The surface this nanobody covers is a largely hydrophobic patch formed by helices of the target, with a loop from the end of the chain running alongside. The target is an ArsD family arsenic metallochaperone from Carnobacterium divergens.

The target sequence: MINIVYYIHEDDRVIEESINFLAFQTINNSDYQKNYTILKNEKFKTSIKYINLKNIDVINKNIKELIKKEKNCLPMVTINDNLFCKKRILTIKELSKLLDIGFNIQEQEDF

The starting nanobody, 113 residues long: DVQLQASGGGSVQAGGSLRLSCVASQNLSSMLLVGWYRQVPGSQRERVALILFGIIKYAGSVEGRFTISRDNAKNSIYLQMNNLKPEDSAVYYCRAGNYGDYWGQGTQVTVSS

Modelled complex:
């Protein structure tokens, strides 16, 4: 199972208005993830953690320590609790490759 | 590289309909993002309608009036625009790609009251 977590500074409107964030929100949907499990025989989970001064203590200890040491490290993405990238979120292409979303199967079967 | 050719714009009176088309020079079936944006002079392009990971999304101002579709066999993306309003007047651009790498040249839509 793949677990994708976005850590985003509260009120980061540039990230929240981006096409890459819209792509993540599109797959951050229970119906989408159920259909993915049926089609791929695999599971994934997603979550978004909005970070502010009041809630920094409720997140993963390793991520909390990184945020405290490097104030400009957000946004960050973890995959299965491992830091994948910082100062950006995943692109549409990265999400597609990570989850093997539809692309190769469609080219082989229908065309 | 993929080239996109937009067409179907024109002038109509308020309440009218137009159908925009966008033809790709190459295979659209591998594109994770297809859609339509619009731009009024002096403003940034805004999202109108997208298909992203197979999910259709609309701007709130057009939902219920516009319908996006695609025909992979014809390498085409469509936007059916019904009940047009003067505020829908803009240049409409199609977009396609895995990060929106390709843009059409635009087609003008003008809605008069």
């Amino acid at each position: 199972m793949i677990n994708i977590v976005y850590y985003i500074h509260e009120d980061d409107r540039v990230i929240e208005e981006s096409i890459n964030f819209l792509a993540f929100q599109t797959i951050n949907n229970s119906d989408y993830q159920k259909n993915y499990t049926i089609l791929k025989n695999e599971k994934f989970k997603t979550s978004i953690k909005y970070i502010n001064l009041k809630n920094i203590d409720v997140i993963n200890k390793n991520i909390k320590e990184l945020i405290k040491k490097e104030k400009n490290c957000l946004p960050m993405v973890t995959i299965n609790d491992n830091l994948f990238c910082k100062k950006r979120i995943l692109t549409i292409k990265e999400l597609s490759k990570l989850l093997d979303i539809g692309f190769n199967i469609q080219e082989q079967e229908d065309f | 590289d993929v080239q996109l050719q937009a067409s179907g714009g024109g002038s109509v009176q308020a309440g009218g309909s137009l159908r925009l088309s966008c033809v790709a020079s190459q295979n659209l079936s591998s594109m994770l993002l297809v859609g339509w944006y619009r731009q009024v002079p002096g403003s940034q392009r805004e999202r109108v309608a997208l298909i992203l990971f197979g999910i259709i999304k609309y701007a709130g101002s057009v939902e219920g009036r516009f319908t996006i579709s695609r025909d992979n066999a014809k390498n085409s993306i469509y936007l059916q625009m019904n009940n047009l309003k003067p505020e829908d007047s803009a240049v409409y651009y199609c977009r396609a790609g895995n990060y929106g790498d390709y843009w059409g040249q635009g087609t003008q839509v003008t809605v008069s009251s």

Every structure and outcome here is a model's prediction, and none has been measured. Numbering runs sequentially along each chain, with no antibody scheme applied. Each round makes one or two swaps in the baseline, the best nanobody so far.

What happens when F53V and I55N go into CDR2 together? F53 nestles among the target's A23, T26, I27, I92, L95 and I101, while I55 rests on target T26 and Y32. The variant is far less likely to bind, by the model, which cannot place it with confidence. Valine probably leaves much of the ring's pocket empty, though the polar N55 could contribute too.

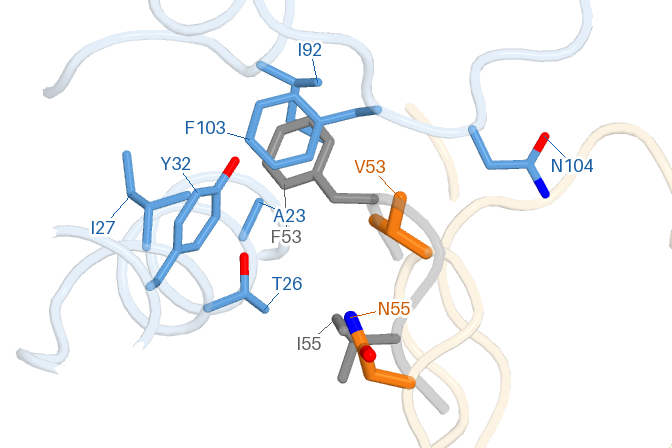
F53V and I55N near target A23, T26, I27, Y32 and I92, with old side chains gray, new ones orange and target residues blue. The close-ups each come from a single predicted structure, whose polar contacts are dashed; a bond that most other predictions lack is treated as absent in the text.

Does CDR3 notice the loss of a hydroxyl in Y99F? The tyrosine only grazes the target's I19 and I92. Predicted binding is about the same, and the baseline stays. F99 lies against target K93, but that contact brings no clear gain, and the hydroxyl seems dispensable.

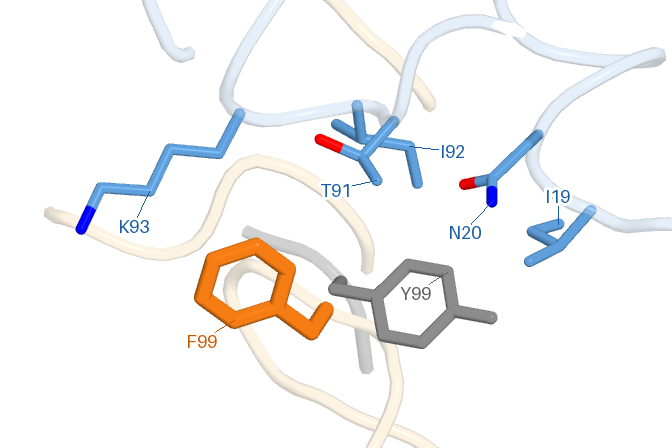
Y99F beside target I19, I92 and K93.

How do two charges, L52D and Y99R, fare? L52 in CDR2 sits against the target's L22, A23 and I92, and Y99 skims the edge of that patch. The pair is predicted to weaken binding greatly, and no reliable pose emerges. Burying aspartate among nonpolar side chains would cost it its water, although the arginine's share is unknown.

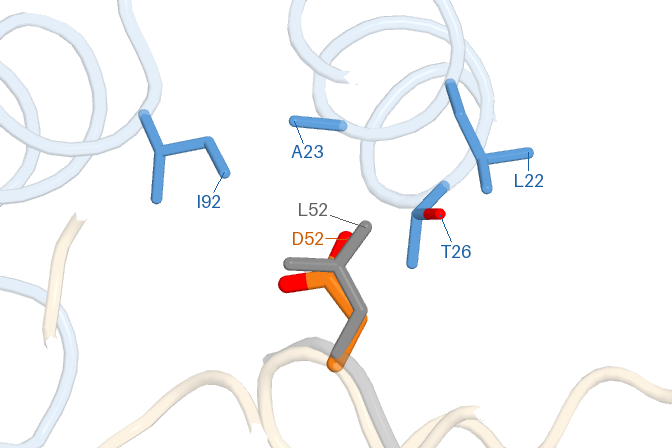
L52D near target L22, A23, T26 and I92, overlaid on the baseline pose.

What about L52F alone, which keeps the position hydrophobic? The leucine's partners are again target L22, A23 and I92. This variant is predicted to bind much more weakly, with no dependable placement. Shape evidently matters as well as greasiness, and a rigid ring may not fit where branched leucine does.

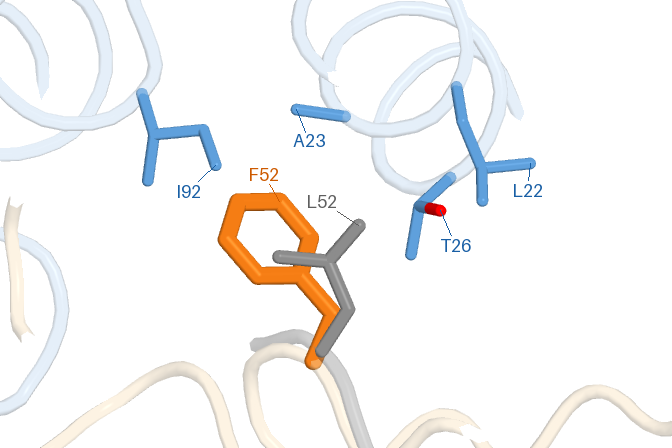
L52F overlaid on the baseline pose, with target L22, A23, T26 and I92.

Can the edge of the patch take L50K with Y99E? L50 in CDR2 brushes the target's I19 and L22, and Y99 brushes target I19 and I92. By the model, binding becomes far less likely, and the pose is uncertain. Even light contact may put a charge too near this oily surface, but either swap could be responsible.

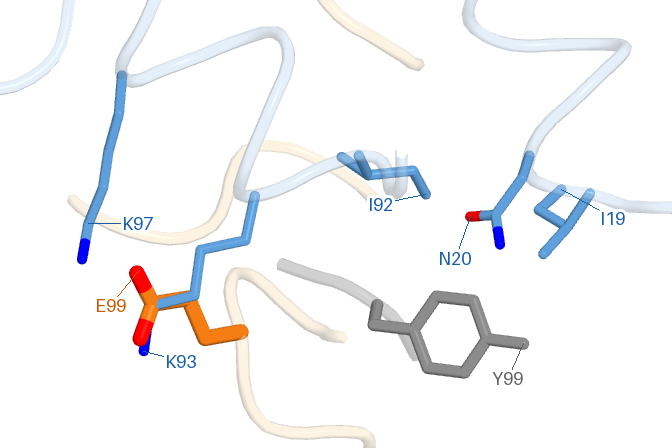
Y99E overlaid on the baseline pose, near target I19, I92, K93 and K97.

What do the nonpolar swaps L32F and K57I do? L32 in CDR1 leans on the target's I92 and S96, while K57 in CDR2 lies across target L22 and T26. Together they are predicted to weaken binding sharply, leaving no convincing complex. The ring may crowd the target's helix, or stubby isoleucine may be a poor substitute for lysine's flexible chain.

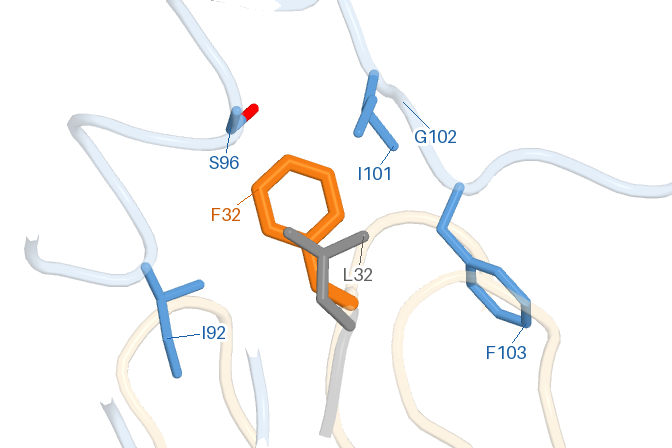
L32F with target I92, S96, I101 and F103.

How does the nanobody respond to S30D and R95E? S30 in CDR1 just reaches the target's F103 and E107, and the nanobody's R95, at the base of CDR3, just reaches target I19. The result is much less likely to bind, by the model, and has no settled pose. Such faint contacts explain little. Repulsion from an acidic target is plausible, particularly between D30 and target E107.

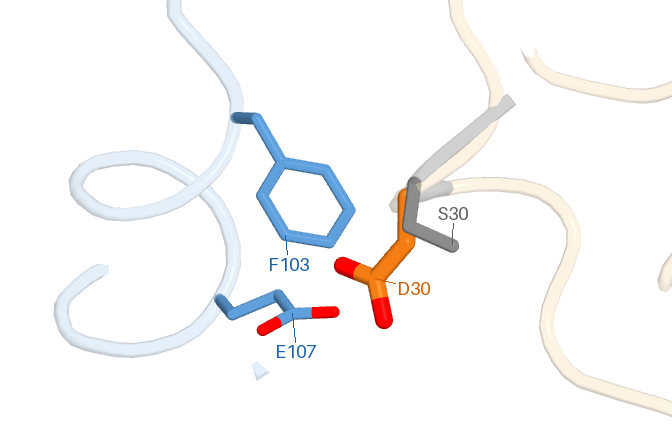
S30D near target F103 and E107, overlaid on the baseline pose.

What follows from L52A with I55D? The leucine covers the target's L22, A23 and I92, and the isoleucine covers target T26 and Y32. Predicted binding is far weaker, and the model finds no pose it trusts. Alanine would leave a gap where leucine sat, which fits a need for the right size at 52, but the aspartate's effect cannot be separated out.

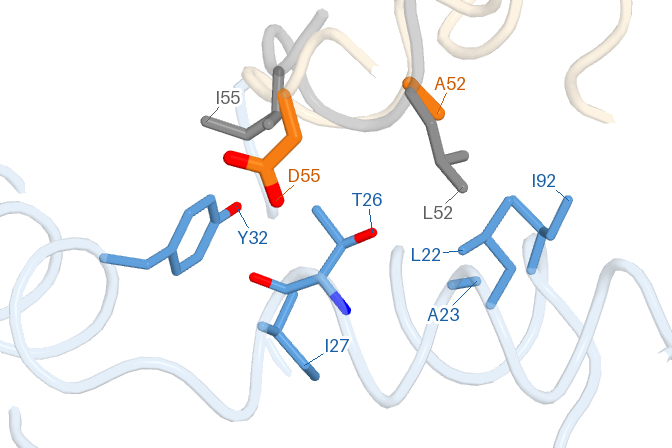
L52A and I55D overlaid on the baseline pose, with target L22, A23, T26, Y32 and I92.

Do L32Y and K57N suit this surface? They replace the leucine on target I92 and S96 and the lysine on target L22 and T26. The variant is predicted to bind more weakly, again without a reliable placement. Both aromatic swaps at 32 have now lost ground, hinting at limited room, but both came with the removal of K57.

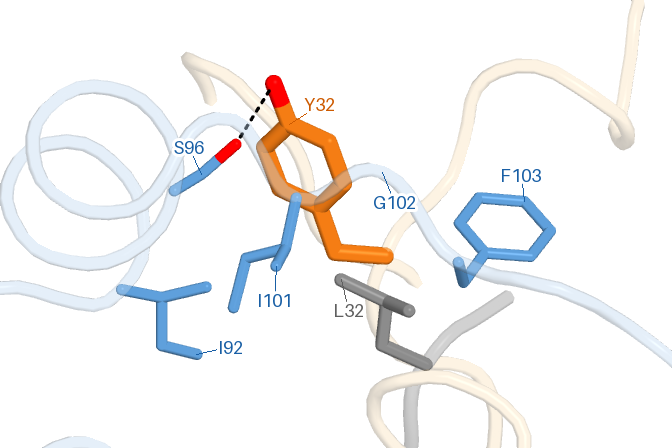
L32Y beside target I92, S96, I101 and F103.

What does Y99Q make of the tyrosine's light hold on target I19 and I92? The swap is predicted to strengthen binding, and it becomes the new baseline. Q99 settles against target K93, as do the nanobody's L32 and N98. F99 also reached that lysine without benefit, so the gain may come from a slim, polar side chain letting its neighbors close in.

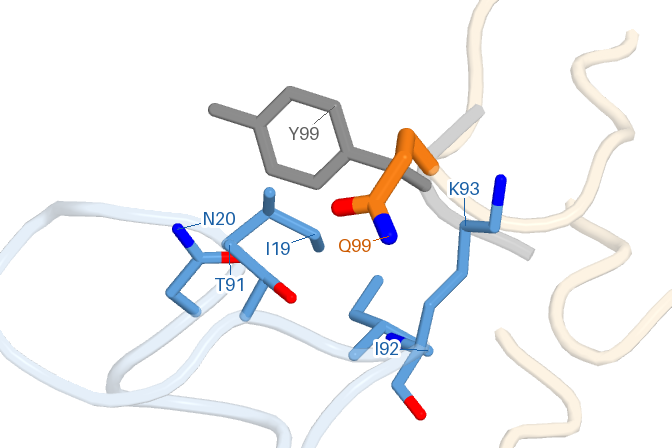
Y99Q with target I19, N20, I92 and K93.

How much does M31L matter, given that this CDR1 methionine hardly meets the target's F103? Predicted binding is weaker, so the swap is not kept. L31 touches target F103 just as lightly, but the nanobody's N98 loses target K93. The effect looks indirect, perhaps a change in how the loops sit.

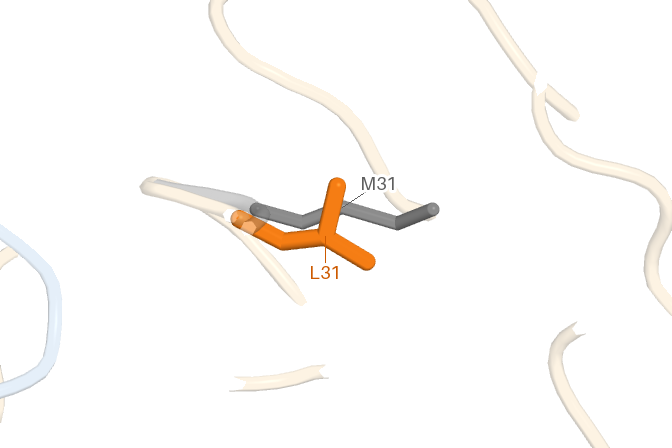
M31L, with no target residue close enough to be drawn.

Where do the polar swaps M31N and F53S lead? M31 is at the fringe near target F103, while F53 in this baseline contacts the target's A23, I27, I92, L95, S96 and I101. The model rates binding far less likely and offers no firm pose. As with valine, an emptied pocket at 53 is the natural suspect, though N31 may add to the loss.

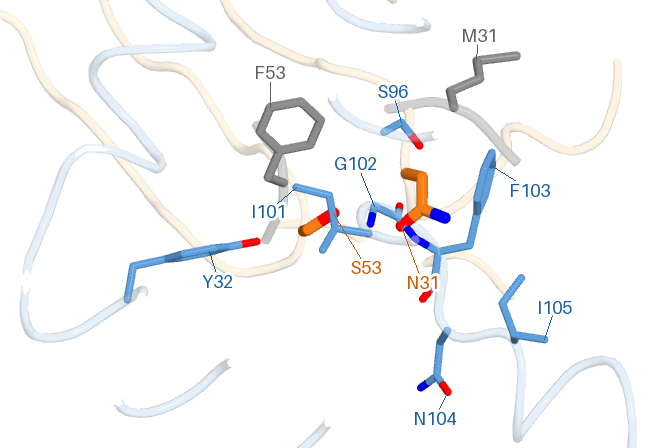
F53S and M31N overlaid on the baseline pose, near target Y32, S96, I101 and F103.

What about two rings, from M31F and Q99Y? The methionine grazes target F103, and the glutamine rests on target K93. This combination is predicted to bind more weakly. F31 finds no lasting contact, while the restored Y99 lies on target K93. The nanobody's L33 picks up target I92, but its L32 lets go of target K93. Undoing the earlier gain at 99 could account for the drop, leaving the role of F31 unclear.

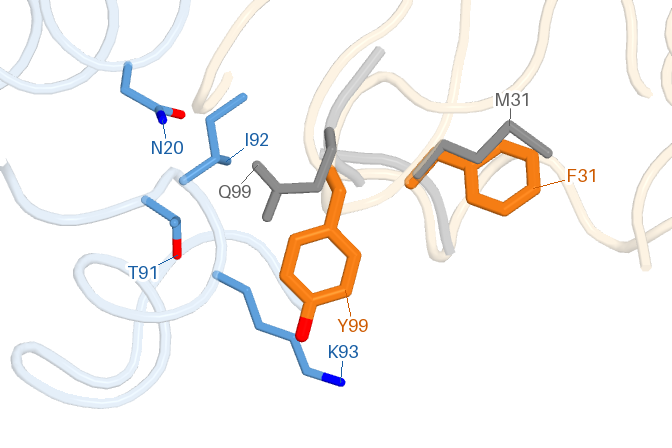
Q99Y and M31F, with target N20, T91, I92 and K93.

What difference does one hydroxyl make in F53Y? The phenylalanine is enclosed by target A23, I27, I92, L95, S96 and I101. On its own, this swap is predicted to weaken binding severely, and the pose becomes uncertain. A hydroxyl adds length and needs a hydrogen-bond partner, and this mostly nonpolar pocket probably cannot oblige without rearranging.

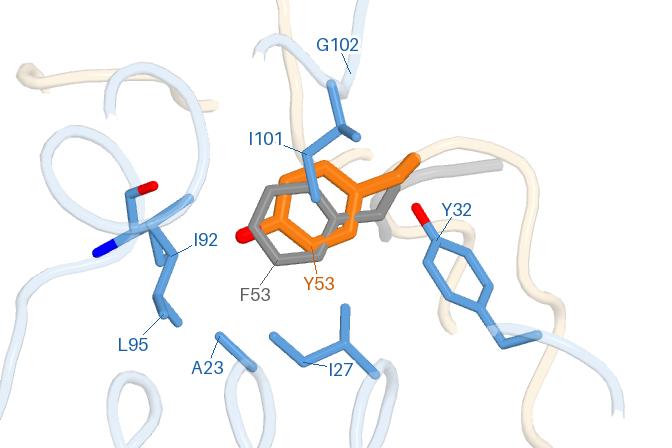
F53Y overlaid on the baseline pose, among target A23, I27, Y32, I92, L95 and I101.

How does M31L behave alongside L33F, also in CDR1? M31 skims target F103, and L33 sits on target I19. The pair is predicted to bind more tightly, and both swaps join the baseline. F33 spans target I19 and I92, while L31 remains peripheral.

The pose shifts as well. The nanobody's V34 and I51 now press on target F103, and F53 forms a backbone-to-backbone hydrogen bond with it, although N98 leaves target K93. Since M31L alone lost ground, the larger ring at 33 is the likely driver, but it is never tried by itself.

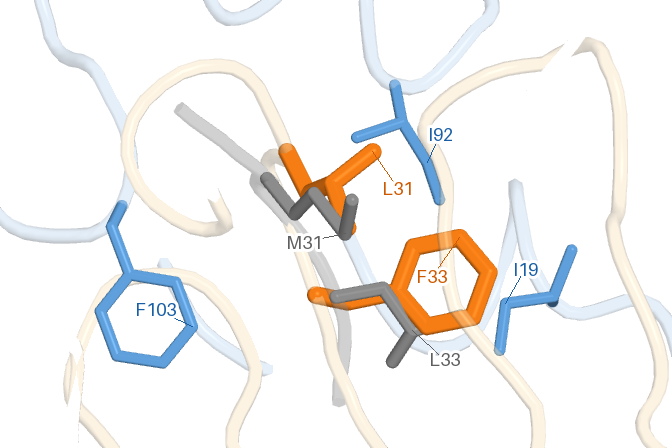
L33F and M31L with target I19, I92 and F103.

What comes of I55E with G100N? I55 lies on the target's T26 and Y32, whereas G100 in CDR3 has no regular partner on the target. The variant is more likely to bind, by the model, and takes over as baseline. E55 keeps both contacts, N100 makes no steady one, and the nanobody's K57 comes away from target L22 and T26. Glutamate may lay its carbons on the target while keeping its charge in water, but the contacts don't explain the gain or show which swap supplies it.

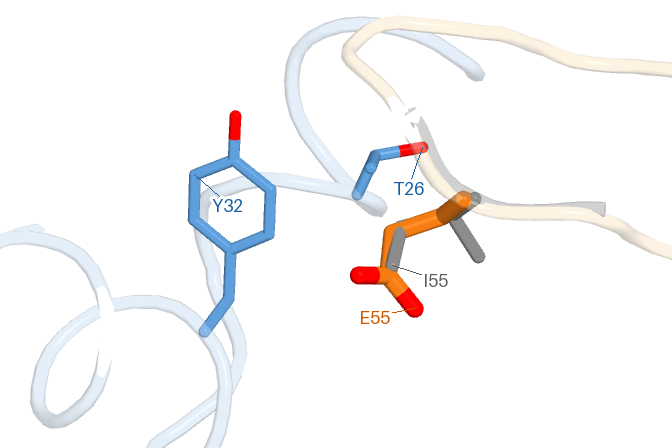
I55E next to target T26 and Y32.

What does G54Q do to CDR2? The glycine has no side chain, but its backbone hydrogen-bonds to that of target F103. The swap is predicted to weaken binding and is left behind. Q54 keeps that bond, contacts target N104 and I105, and hydrogen-bonds to the latter's backbone. However, the neighboring F53 loses its own backbone bond to target F103. Glycine may allow a turn geometry that is worth more than the added contacts.

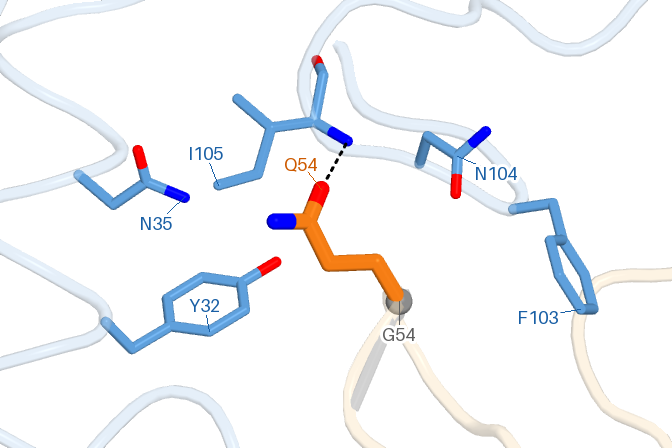
G54Q with target F103, N104 and I105.

How does F53Y fare in the shifted pose, paired with S30T? S30 now grazes target E109. F53 fills its pocket, also touches target Y32, and makes backbone hydrogen bonds to target Y32 and F103. Predicted binding is far weaker, so the baseline holds.

T30 has no steady contact. Y53 stays in the pocket and hydrogen-bonds to the backbone of target I92, but it loses target L95 and the pose moves again. The nanobody's L32 gains target F103 and its L50 gains target L22, yet V34, I51, F53's replacement and G54 all give up their links to target F103. Given the earlier result with F53Y alone, the hydroxyl is the likelier cause, apparently finding a partner at the expense of the surrounding fit.

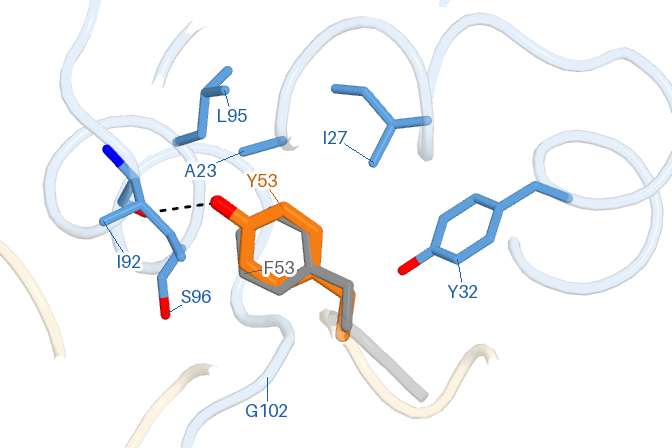
F53Y among target A23, I27, Y32, I92, L95 and S96.

The best design overall carries M31L, L33F, I55E, Y99Q and G100N. It is predicted to bind far more tightly than the starting nanobody, and its interface is modelled with confidence.

The final sequence: DVQLQASGGGSVQAGGSLRLSCVASQNLSSLLFVGWYRQVPGSQRERVALILFGEIKYAGSVEGRFTISRDNAKNSIYLQMNNLKPEDSAVYYCRAGNQNDYWGQGTQVTVSS

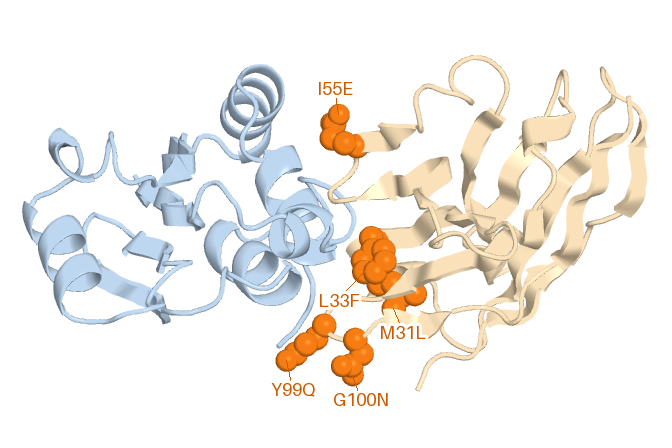
The whole final complex, with the target pale blue, the nanobody pale orange and the side chains that differ from the start as orange spheres.

For this target, the predictions favor a closely fitted hydrophobic center. The nanobody's F53 fills the pocket around target A23, I27, I92, L95 and I101, and L52 lies beside it on target I19, A23 and I92. In CDR1, the favored design has phenylalanine at 33, bridging target I19 and I92, and leucine at 32 against target I92, K93 and S96.

Target F103 provides a second anchor in the model. The nanobody's V34, I51 and R70 gather around it, F53 and G54 bond to its backbone, and R70 also forms a salt bridge with target E107. The rim can take long polar side chains, with Q99 on target K93 and E55 on target T26 and Y32.

The predictions argue most directly against tyrosine at 53, phenylalanine at 52 and glutamine in place of G54. Less certainly, because those swaps came in pairs, they discourage small or polar residues at 52 and 53, rings at 32, and new charges at 30, 50, 95 and 99. They also give little reason to add a contact if it loosens the hold on target F103.